Target, the expansin-like EG45 domain of Arabidopsis thaliana Expansin-A21: EGACGYGDLNKHGYGLATAALSTALFNSGASCGACYEIMCSPNPQGCLSGSIKITATDLCPPGSAWCYLPNKHFDLSLPMFIKIAQVKAKMVPVRYRRVPCAKTGG

Starting antibody Fv (chains numbered sequentially; H: heavy, L: light, target residues unprefixed): VH: EVQLVQSGAEVKKPGSSVKVSCKASGGTDDDHETSWVRQAPGQGLEWMGGINSIFGRANYAQKFQGRVTITADESTSTAYMELSSLRSEDTAVYYCARKEYYPFYSSQAEESWGQGTLVTVSS VL: NFMLTQPHSVSESPGKTVTISCTRSSGSEALRYVYWYQQRPGSAPTTVIYREKSVRSGVPDRFSGSIDSSSNSASLTISGLKTEDEADYYCQSVDYNTGIWVFGGGTKLTVL

Modelled complex:
Amino acid sequence: EGACGYGDLNKHGYGLATAALSTALFNSGASCGACYEIMCSPNPQGCLSGSIKITATDLCPPGSAWCYLPNKHFDLSLPMFIKIAQVKAKMVPVRYRRVPCAKTGG
Amino acid sequence: EVQLVQSGAEVKKPGSSVKVSCKASGGTDDDHETSWVRQAPGQGLEWMGGINSIFGRANYAQKFQGRVTITADESTSTAYMELSSLRSEDTAVYYCARKEYYPFYSSQAEESWGQGTLVTVSS
Amino acid sequence: NFMLTQPHSVSESPGKTVTISCTRSSGSEALRYVYWYQQRPGSAPTTVIYREKSVRSGVPDRFSGSIDSSSNSASLTISGLKTEDEADYYCQSVDYNTGIWVFGGGTKLTVL
């Protein structure tokens, strides 16, 4: 369960395609339920081609270095991260945009 | 699990300073936050401040701003809290607590506490 | 900043269930990122619940956490109470902009 109050994410149709957003992106909860397309930025070591679509379901609060203001950070599960980057990179720069959300099964 | 071992008890005079250390073992050299929390006799827990390992930036509770300095030496995995201008009201057990932030589990930070360091300020 | 309010004390008999509340004061911000700590007399605190609901490894599964957005509160529930559960319990959250920790005032649990 996350800071957006979505209980079991699978029951709400989100599955594992979810992300926690740093404070700068979370916008006091206004970003809850928003969908983003994310791709690794050009030229860093460890990028893979392509993009992922995720739903914002949680906050990454200050404590973790990358989640303090003013940092814009997406905290991804391992299965989602490895679709855009090699696991050994651990963190990569990304480009992102808001996109319409897709329904599961669709 | 991260183990935190703090320096030993200290007896201090009013007006002096104390520096307490907190050595970590079993943790990562990556993203973590070490906080300092004190507990006066018979009282609750009081957060003093903390420091993140990546940027080395300390953050302090307003009550302690100007009297507390929190630092870390990542080469020895040791965090420090120094409290100056000690008063009898600063008599407390001082704890360190460390949250480990894993790359793909940052929403599930693990946390460990040190054993505590008694600081007694007596006139 | 905000405050976290806990009952000063609660008591219950062995084998029964107790719930300790932790309510965020004023403001429109939802209470999230609640940790629960157990402190036995003479000992350091230990974390029993991470992030509202996640029970620390090694903590009995009779400990559970929940969040109630309508009352903007979190709860620690201990079922099947045992005498070893007698301790002080603290909730804690953070300010989402600054990362400053806020503790509740603590609850003394007595098992009669």

All structures and binding effects described here, however plausible, are computed predictions rather than measurements.

## Round 1

Problem: What does L:Y33L, in CDR-L1, do to the starting design?

Solution: Predicted binding is improved, and this becomes the parent sequence. The tyrosine lies against L59 and P61 and hydrogen-bonds to D58 and the L59 backbone. Leucine gives up both bonds but keeps the nonpolar contacts, suggesting that covering this hydrophobic patch matters more than the bonds do.

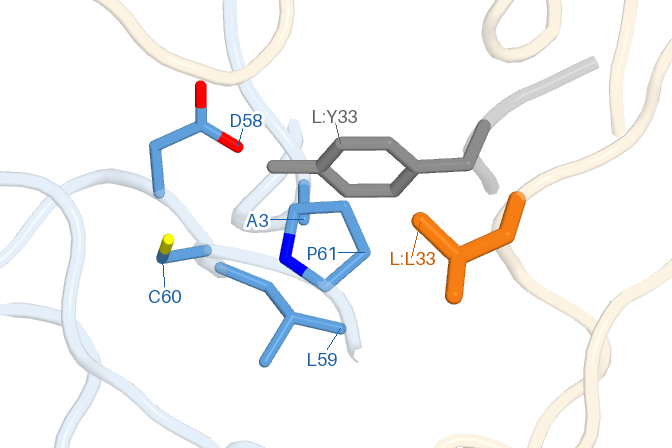
L:Y33L beside D58, L59 and P61, with the old side chain gray, the new one orange and target residues blue. Here and below, any dashes link polar atoms that lie close in one sampled model; the text counts only contacts that most of the models share.

## Round 2

Problem: How does H:S106P + L:A30R + L:L33Y, spanning CDR-H3 and CDR-L1, compare with the parent sequence?

Solution: It ranks about the same and is not kept. Proline, lacking a hydroxyl and a backbone NH, loses both hydrogen bonds from H:S106 to D75. Meanwhile, L:R30 bonds to the backbone of A3 and C4, where alanine has no stable contact, and L:Y33 recovers its bonds to D58 and L59. Gains and losses may cancel.

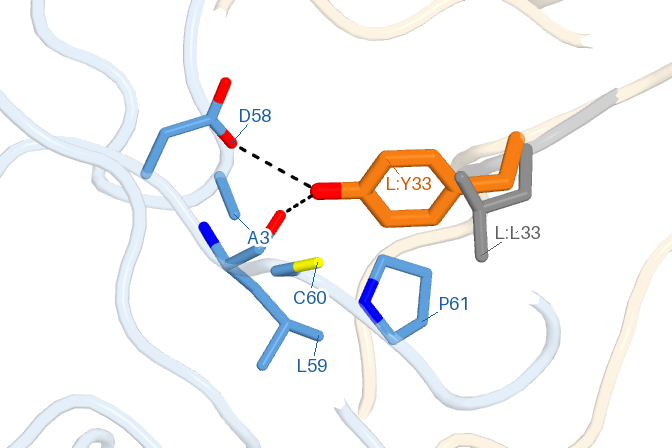
L:L33Y near D58, L59 and P61, with the old binder overlaid on the new pose.

## Round 3

Problem: What follows from H:Y101F + H:S107G + L:R32S + L:L33Y, in the same two loops?

Solution: Predicted binding is essentially unchanged, so the parent sequence stays. H:F101 covers G63 and S64 as tyrosine does, and H:G107 loses only a marginal contact with D58. L:S32 touches A3 but lacks the arginine's bond to that backbone and its contact with F26. L:Y33 adds a bond to the L59 backbone.

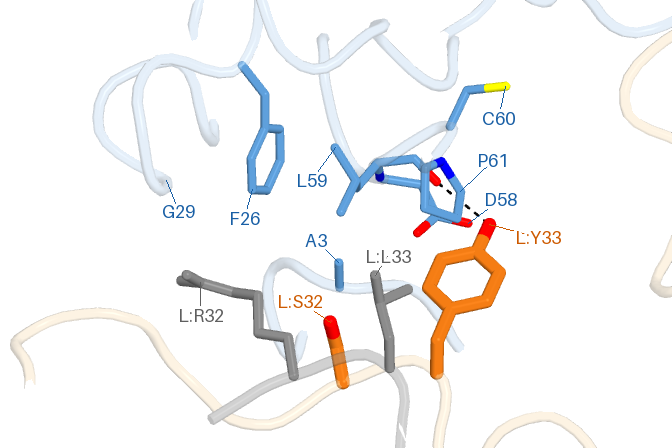
L:L33Y + L:R32S with A3, F26, L59 and P61.

## Round 4

Problem: What does H:Y101F, in CDR-H3, do alone?

Solution: It is predicted to be harmless, with no clear gain, and is not adopted. Either ring rests on G63 and S64, so the hydroxyl appears dispensable against this target loop.

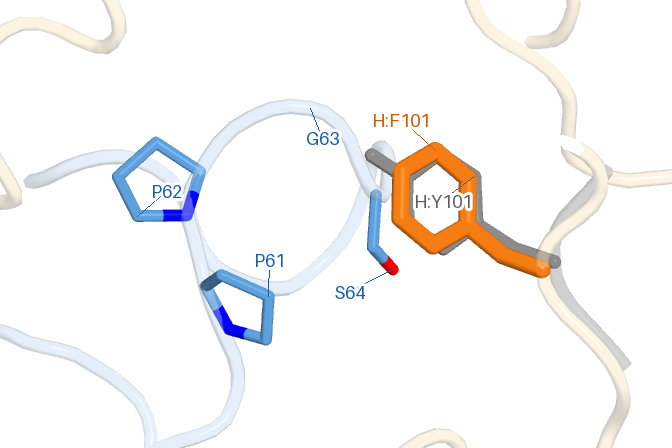
H:Y101F beside P61, P62, G63 and S64.

## Round 5

Problem: How does the design respond to H:N52Y in CDR-H2?

Solution: It ranks far worse, and the mutation is dropped. Asparagine hydrogen-bonds to the G63 backbone and touches A65. Tyrosine instead leans on G63 and Y68 without that bond, while H:D31 loses its packing against A65 and L:L33 leaves P61. The large ring probably disturbs the fit around this loop.

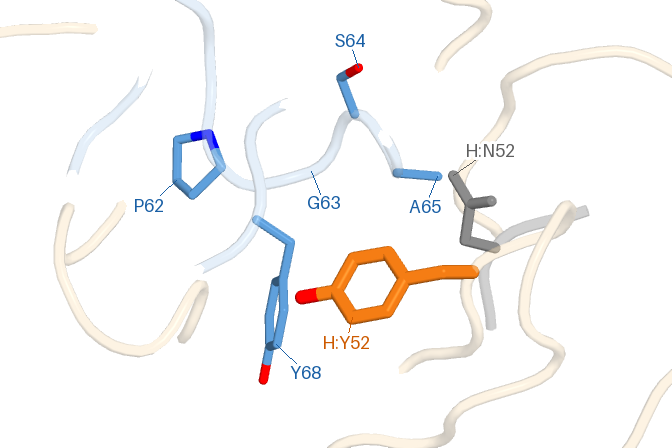
H:N52Y among G63, S64, A65 and Y68.

## Round 6

Problem: What is the effect of L:E29I in CDR-L1?

Solution: Predicted binding is about unchanged, and the parent sequence stands. Glutamate hydrogen-bonds to S28, whereas isoleucine makes no lasting contact. Either that bond contributes little, or new contacts from H:Y105 to S77 and L78 compensate.

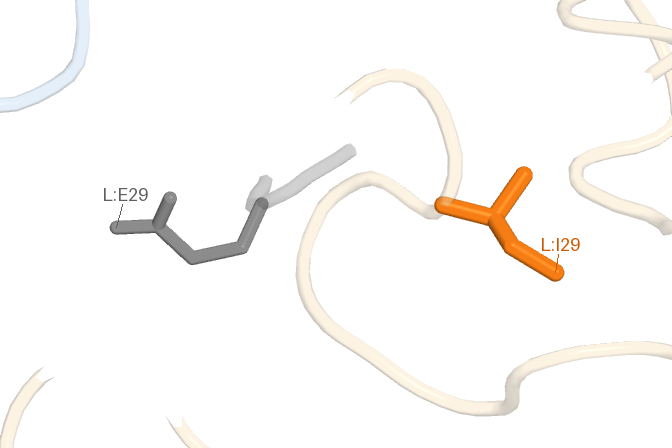
L:E29I, with the old binder overlaid on the new pose and no target residue close enough to draw.

## Round 7

Problem: How does H:D31L + H:F104Y + H:Y105N + L:R51V, across CDR-H1, CDR-H3 and CDR-L2, fare?

Solution: Predicted binding is sharply reduced, and the set is discarded. In the parent sequence, H:D31 hydrogen-bonds to S64 and the A65 backbone, and L:R51 forms a salt bridge with D58. H:F104 sits against L78, F81, V87 and K90, while H:Y105 only grazes the target.

The variant cannot be placed reliably, so its contacts are unknown. Leucine and valine cannot supply those polar interactions, and a hydroxyl may suit the largely hydrophobic patch poorly, but no single mutation can be blamed.

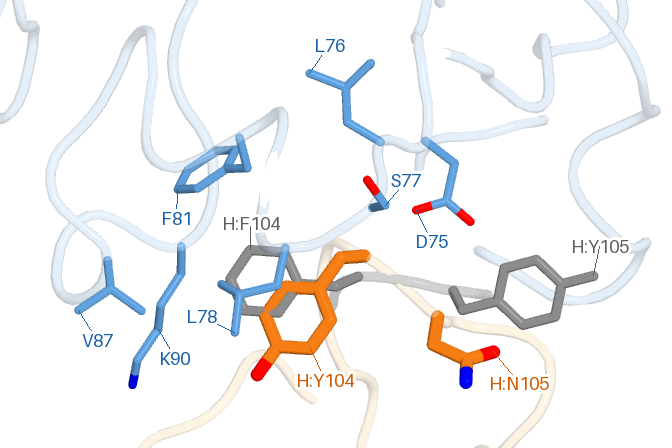
H:F104Y + H:Y105N with D75, L78, F81 and V87.

## Round 8

Problem: What happens with L:L33F in CDR-L1?

Solution: The design ranks worse, so leucine stays. Phenylalanine keeps the contacts with L59 and P61 and adds P62, which does not explain the decline. One possibility is that a ring fits less comfortably than leucine here and, without tyrosine's hydroxyl, has no hydrogen bond to offer in return.

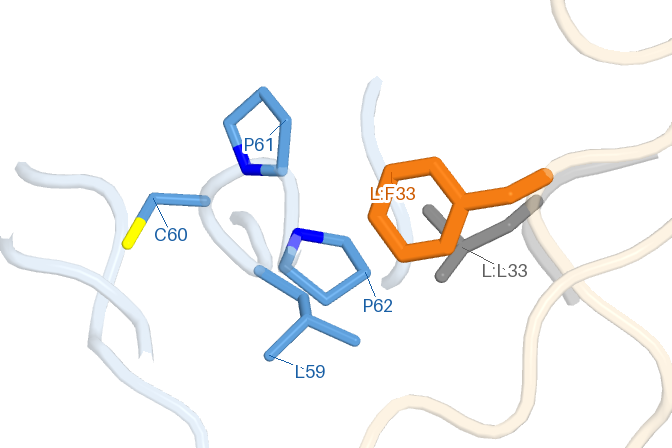
L:L33F next to L59, P61 and P62.

## Round 9

Problem: Where does H:F55V + H:Y101Q + L:R32G + L:T98M, spread over four loops, rank?

Solution: Far worse than the parent sequence, which is retained. In CDR-H2, H:V55 keeps A65 but loses W66, as its neighbor H:I54 also does. H:Q101 still meets G63 and S64, though without a flat ring. L:G32 loses the arginine's bond to the A3 backbone and its contact with F26, and position L:98 remains peripheral. Reduced cover of W66 and F26 is a plausible cause, but the effects cannot be separated.

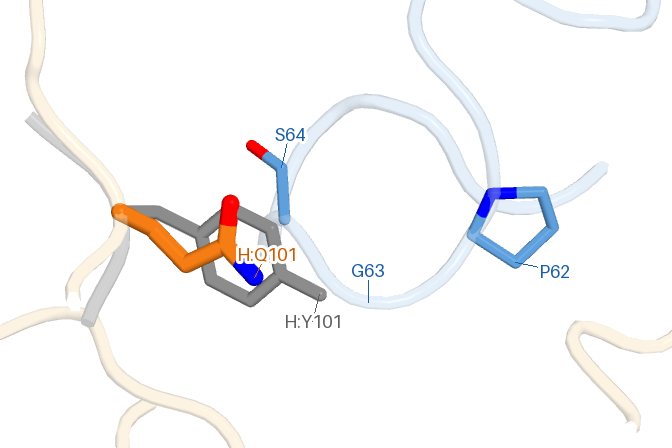
H:Y101Q beside P62, G63 and S64.

## Round 10

Problem: What does L:E52Y do in CDR-L2?

Solution: It is predicted to be neutral and is not carried forward. Glutamate has no persistent target contact, while tyrosine touches and hydrogen-bonds to E1. An extra contact at the end of the target chain apparently adds little.

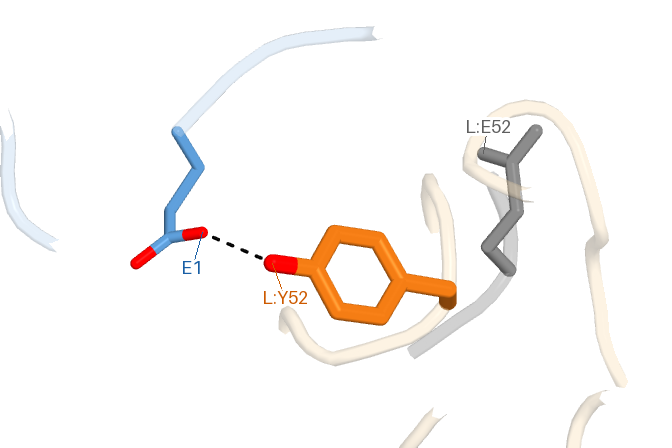
L:E52Y with the target's E1.

## Round 11

Problem: How does H:Y101F + L:A30R + L:L31F + L:L33Y, in CDR-H3 and CDR-L1, compare?

Solution: It ranks better and becomes the parent sequence. H:F101 preserves the contacts with G63 and S64. Positions L:30 and L:31 have no stable target contact before or after, and L:Y33 touches only P61, where leucine also reaches L59. Elsewhere, H:E33 trades its G63 contact for a hydrogen bond to Y68, and L:R32 settles against A3.

These contacts do not clearly explain the gain. Since H:Y101F alone is neutral and leucine outranks tyrosine in round 1, the mutations at L:30 and L:31 may act indirectly, perhaps by shaping the loop.

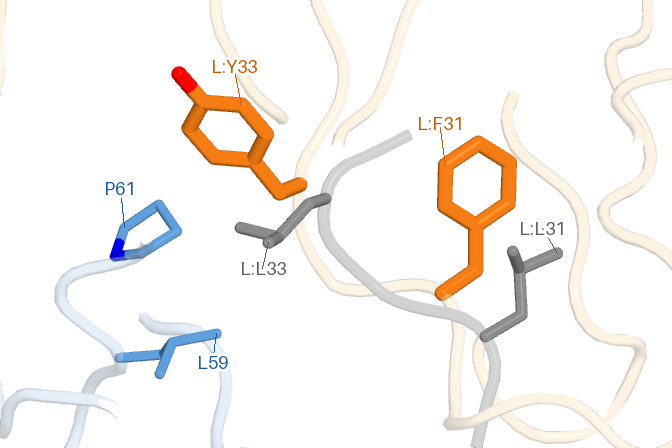
L:L33Y + L:L31F with L59 and P61.

## Round 12

Problem: What comes of H:H32Y + H:R57T + L:N97I + L:G99V, in CDR-H1, CDR-H2 and CDR-L3?

Solution: The combination is predicted to be very harmful and is rejected. Neither heavy-chain position engages the target steadily, before or after. L:I97 only brushes L69, against which asparagine packs, and L:V99 presses on Y68, which glycine hardly reaches. The binder shifts, losing the bonds from H:E33 to Y68 and L:R32 to A3, and the H:I54 contact with W66. Branched side chains in CDR-L3 may be displacing it, although neither is tested alone.

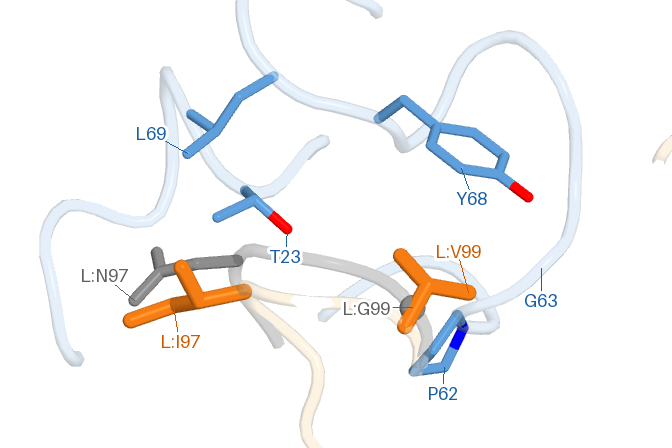
L:N97I + L:G99V near T23, P62, Y68 and L69.

## Round 13

Problem: What is the effect of H:D29S + H:R57T + H:S106P, one in each heavy-chain CDR?

Solution: Predicted binding is slightly improved, and all three enter the parent sequence. None of these positions holds a target contact before or after, so contacts leave the gain unexplained. Unlike in round 2, H:S106 has no bonds to D75 to lose, which may make proline easier to accommodate.

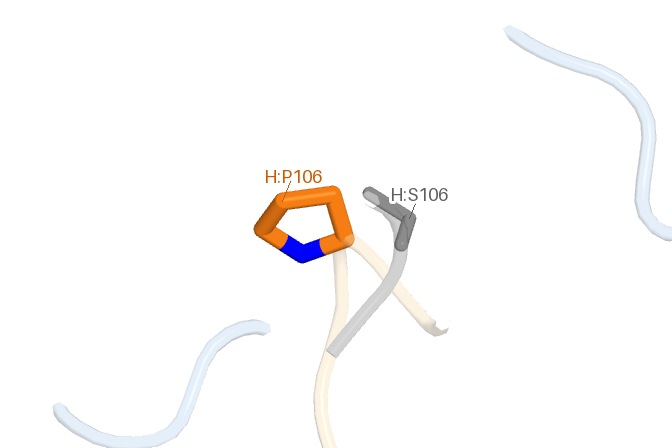
H:S106P, with no target residue near enough to draw.

## Round 14

Problem: How does H:N52Y + H:F104L + L:Y33W, in CDR-H2, CDR-H3 and CDR-L1, fare?

Solution: It ranks far worse and is set aside. In the parent sequence, H:N52 touches A65, L:Y33 touches P61, and H:F104 lies against S77, L78, F81 and V87. No dependable model of the new complex emerges. H:N52Y, predicted to be very harmful alone in round 5, may be enough to explain this, leaving the cost of the other two uncertain.

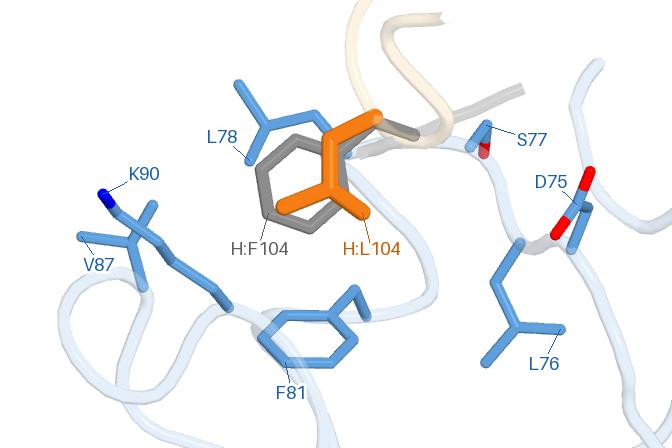
H:F104L with S77, L78, F81 and V87.

## What the predictions favor

The best design comes from round 13: VH: EVQLVQSGAEVKKPGSSVKVSCKASGGTSDDHETSWVRQAPGQGLEWMGGINSIFGTANYAQKFQGRVTITADESTSTAYMELSSLRSEDTAVYYCARKEFYPFYPSQAEESWGQGTLVTVSS VL: NFMLTQPHSVSESPGKTVTISCTRSSGSERFRYVYWYQQRPGSAPTTVIYREKSVRSGVPDRFSGSIDSSSNSASLTISGLKTEDEADYYCQSVDYNTGIWVFGGGTKLTVL

It carries H:D29S + H:R57T + H:Y101F + H:S106P + L:A30R + L:L31F, with L:33 back to its original tyrosine. It ranks far better than the start, and its interface is predicted with moderate confidence.

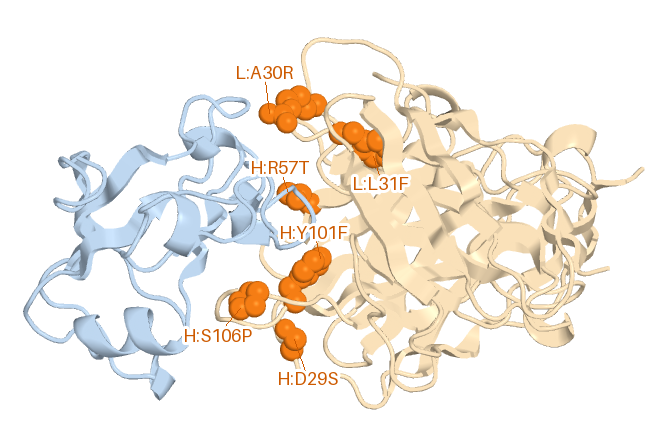
The final complex, with the target pale blue, the binder pale orange and side chains that differ from the start as orange spheres.

The predictions favor nonpolar cover at three sites: H:F104 on L78, F81 and V87; H:I54 and H:F55 on A65 and W66; and either phenylalanine or tyrosine at H:101 on G63 and S64. Near P61, L:33 accepts leucine or tyrosine depending on the accompanying mutations, while phenylalanine ranks below leucine.

Polar partners complete the modelled interface. H:D31 bonds to S64 and A65, H:E33 to Y68, and L:R32 to the A3 and S28 backbones, while L:R51 pairs its positive charge with D58. In the final model, H:Y105 also bonds to D58 and L76, and H:S107 to D75. Most of these roles are inferred from contacts and combined mutations rather than isolated tests.

The clearest thing to avoid is tyrosine in place of the small, polar H:N52. The predictions also disfavor combinations that put branched side chains at L:97 and L:99, or that strip several established contacts at once. Extra contacts alone do not ensure better predicted binding, and most of the retained mutations lie at loop positions with no steady hold on the target.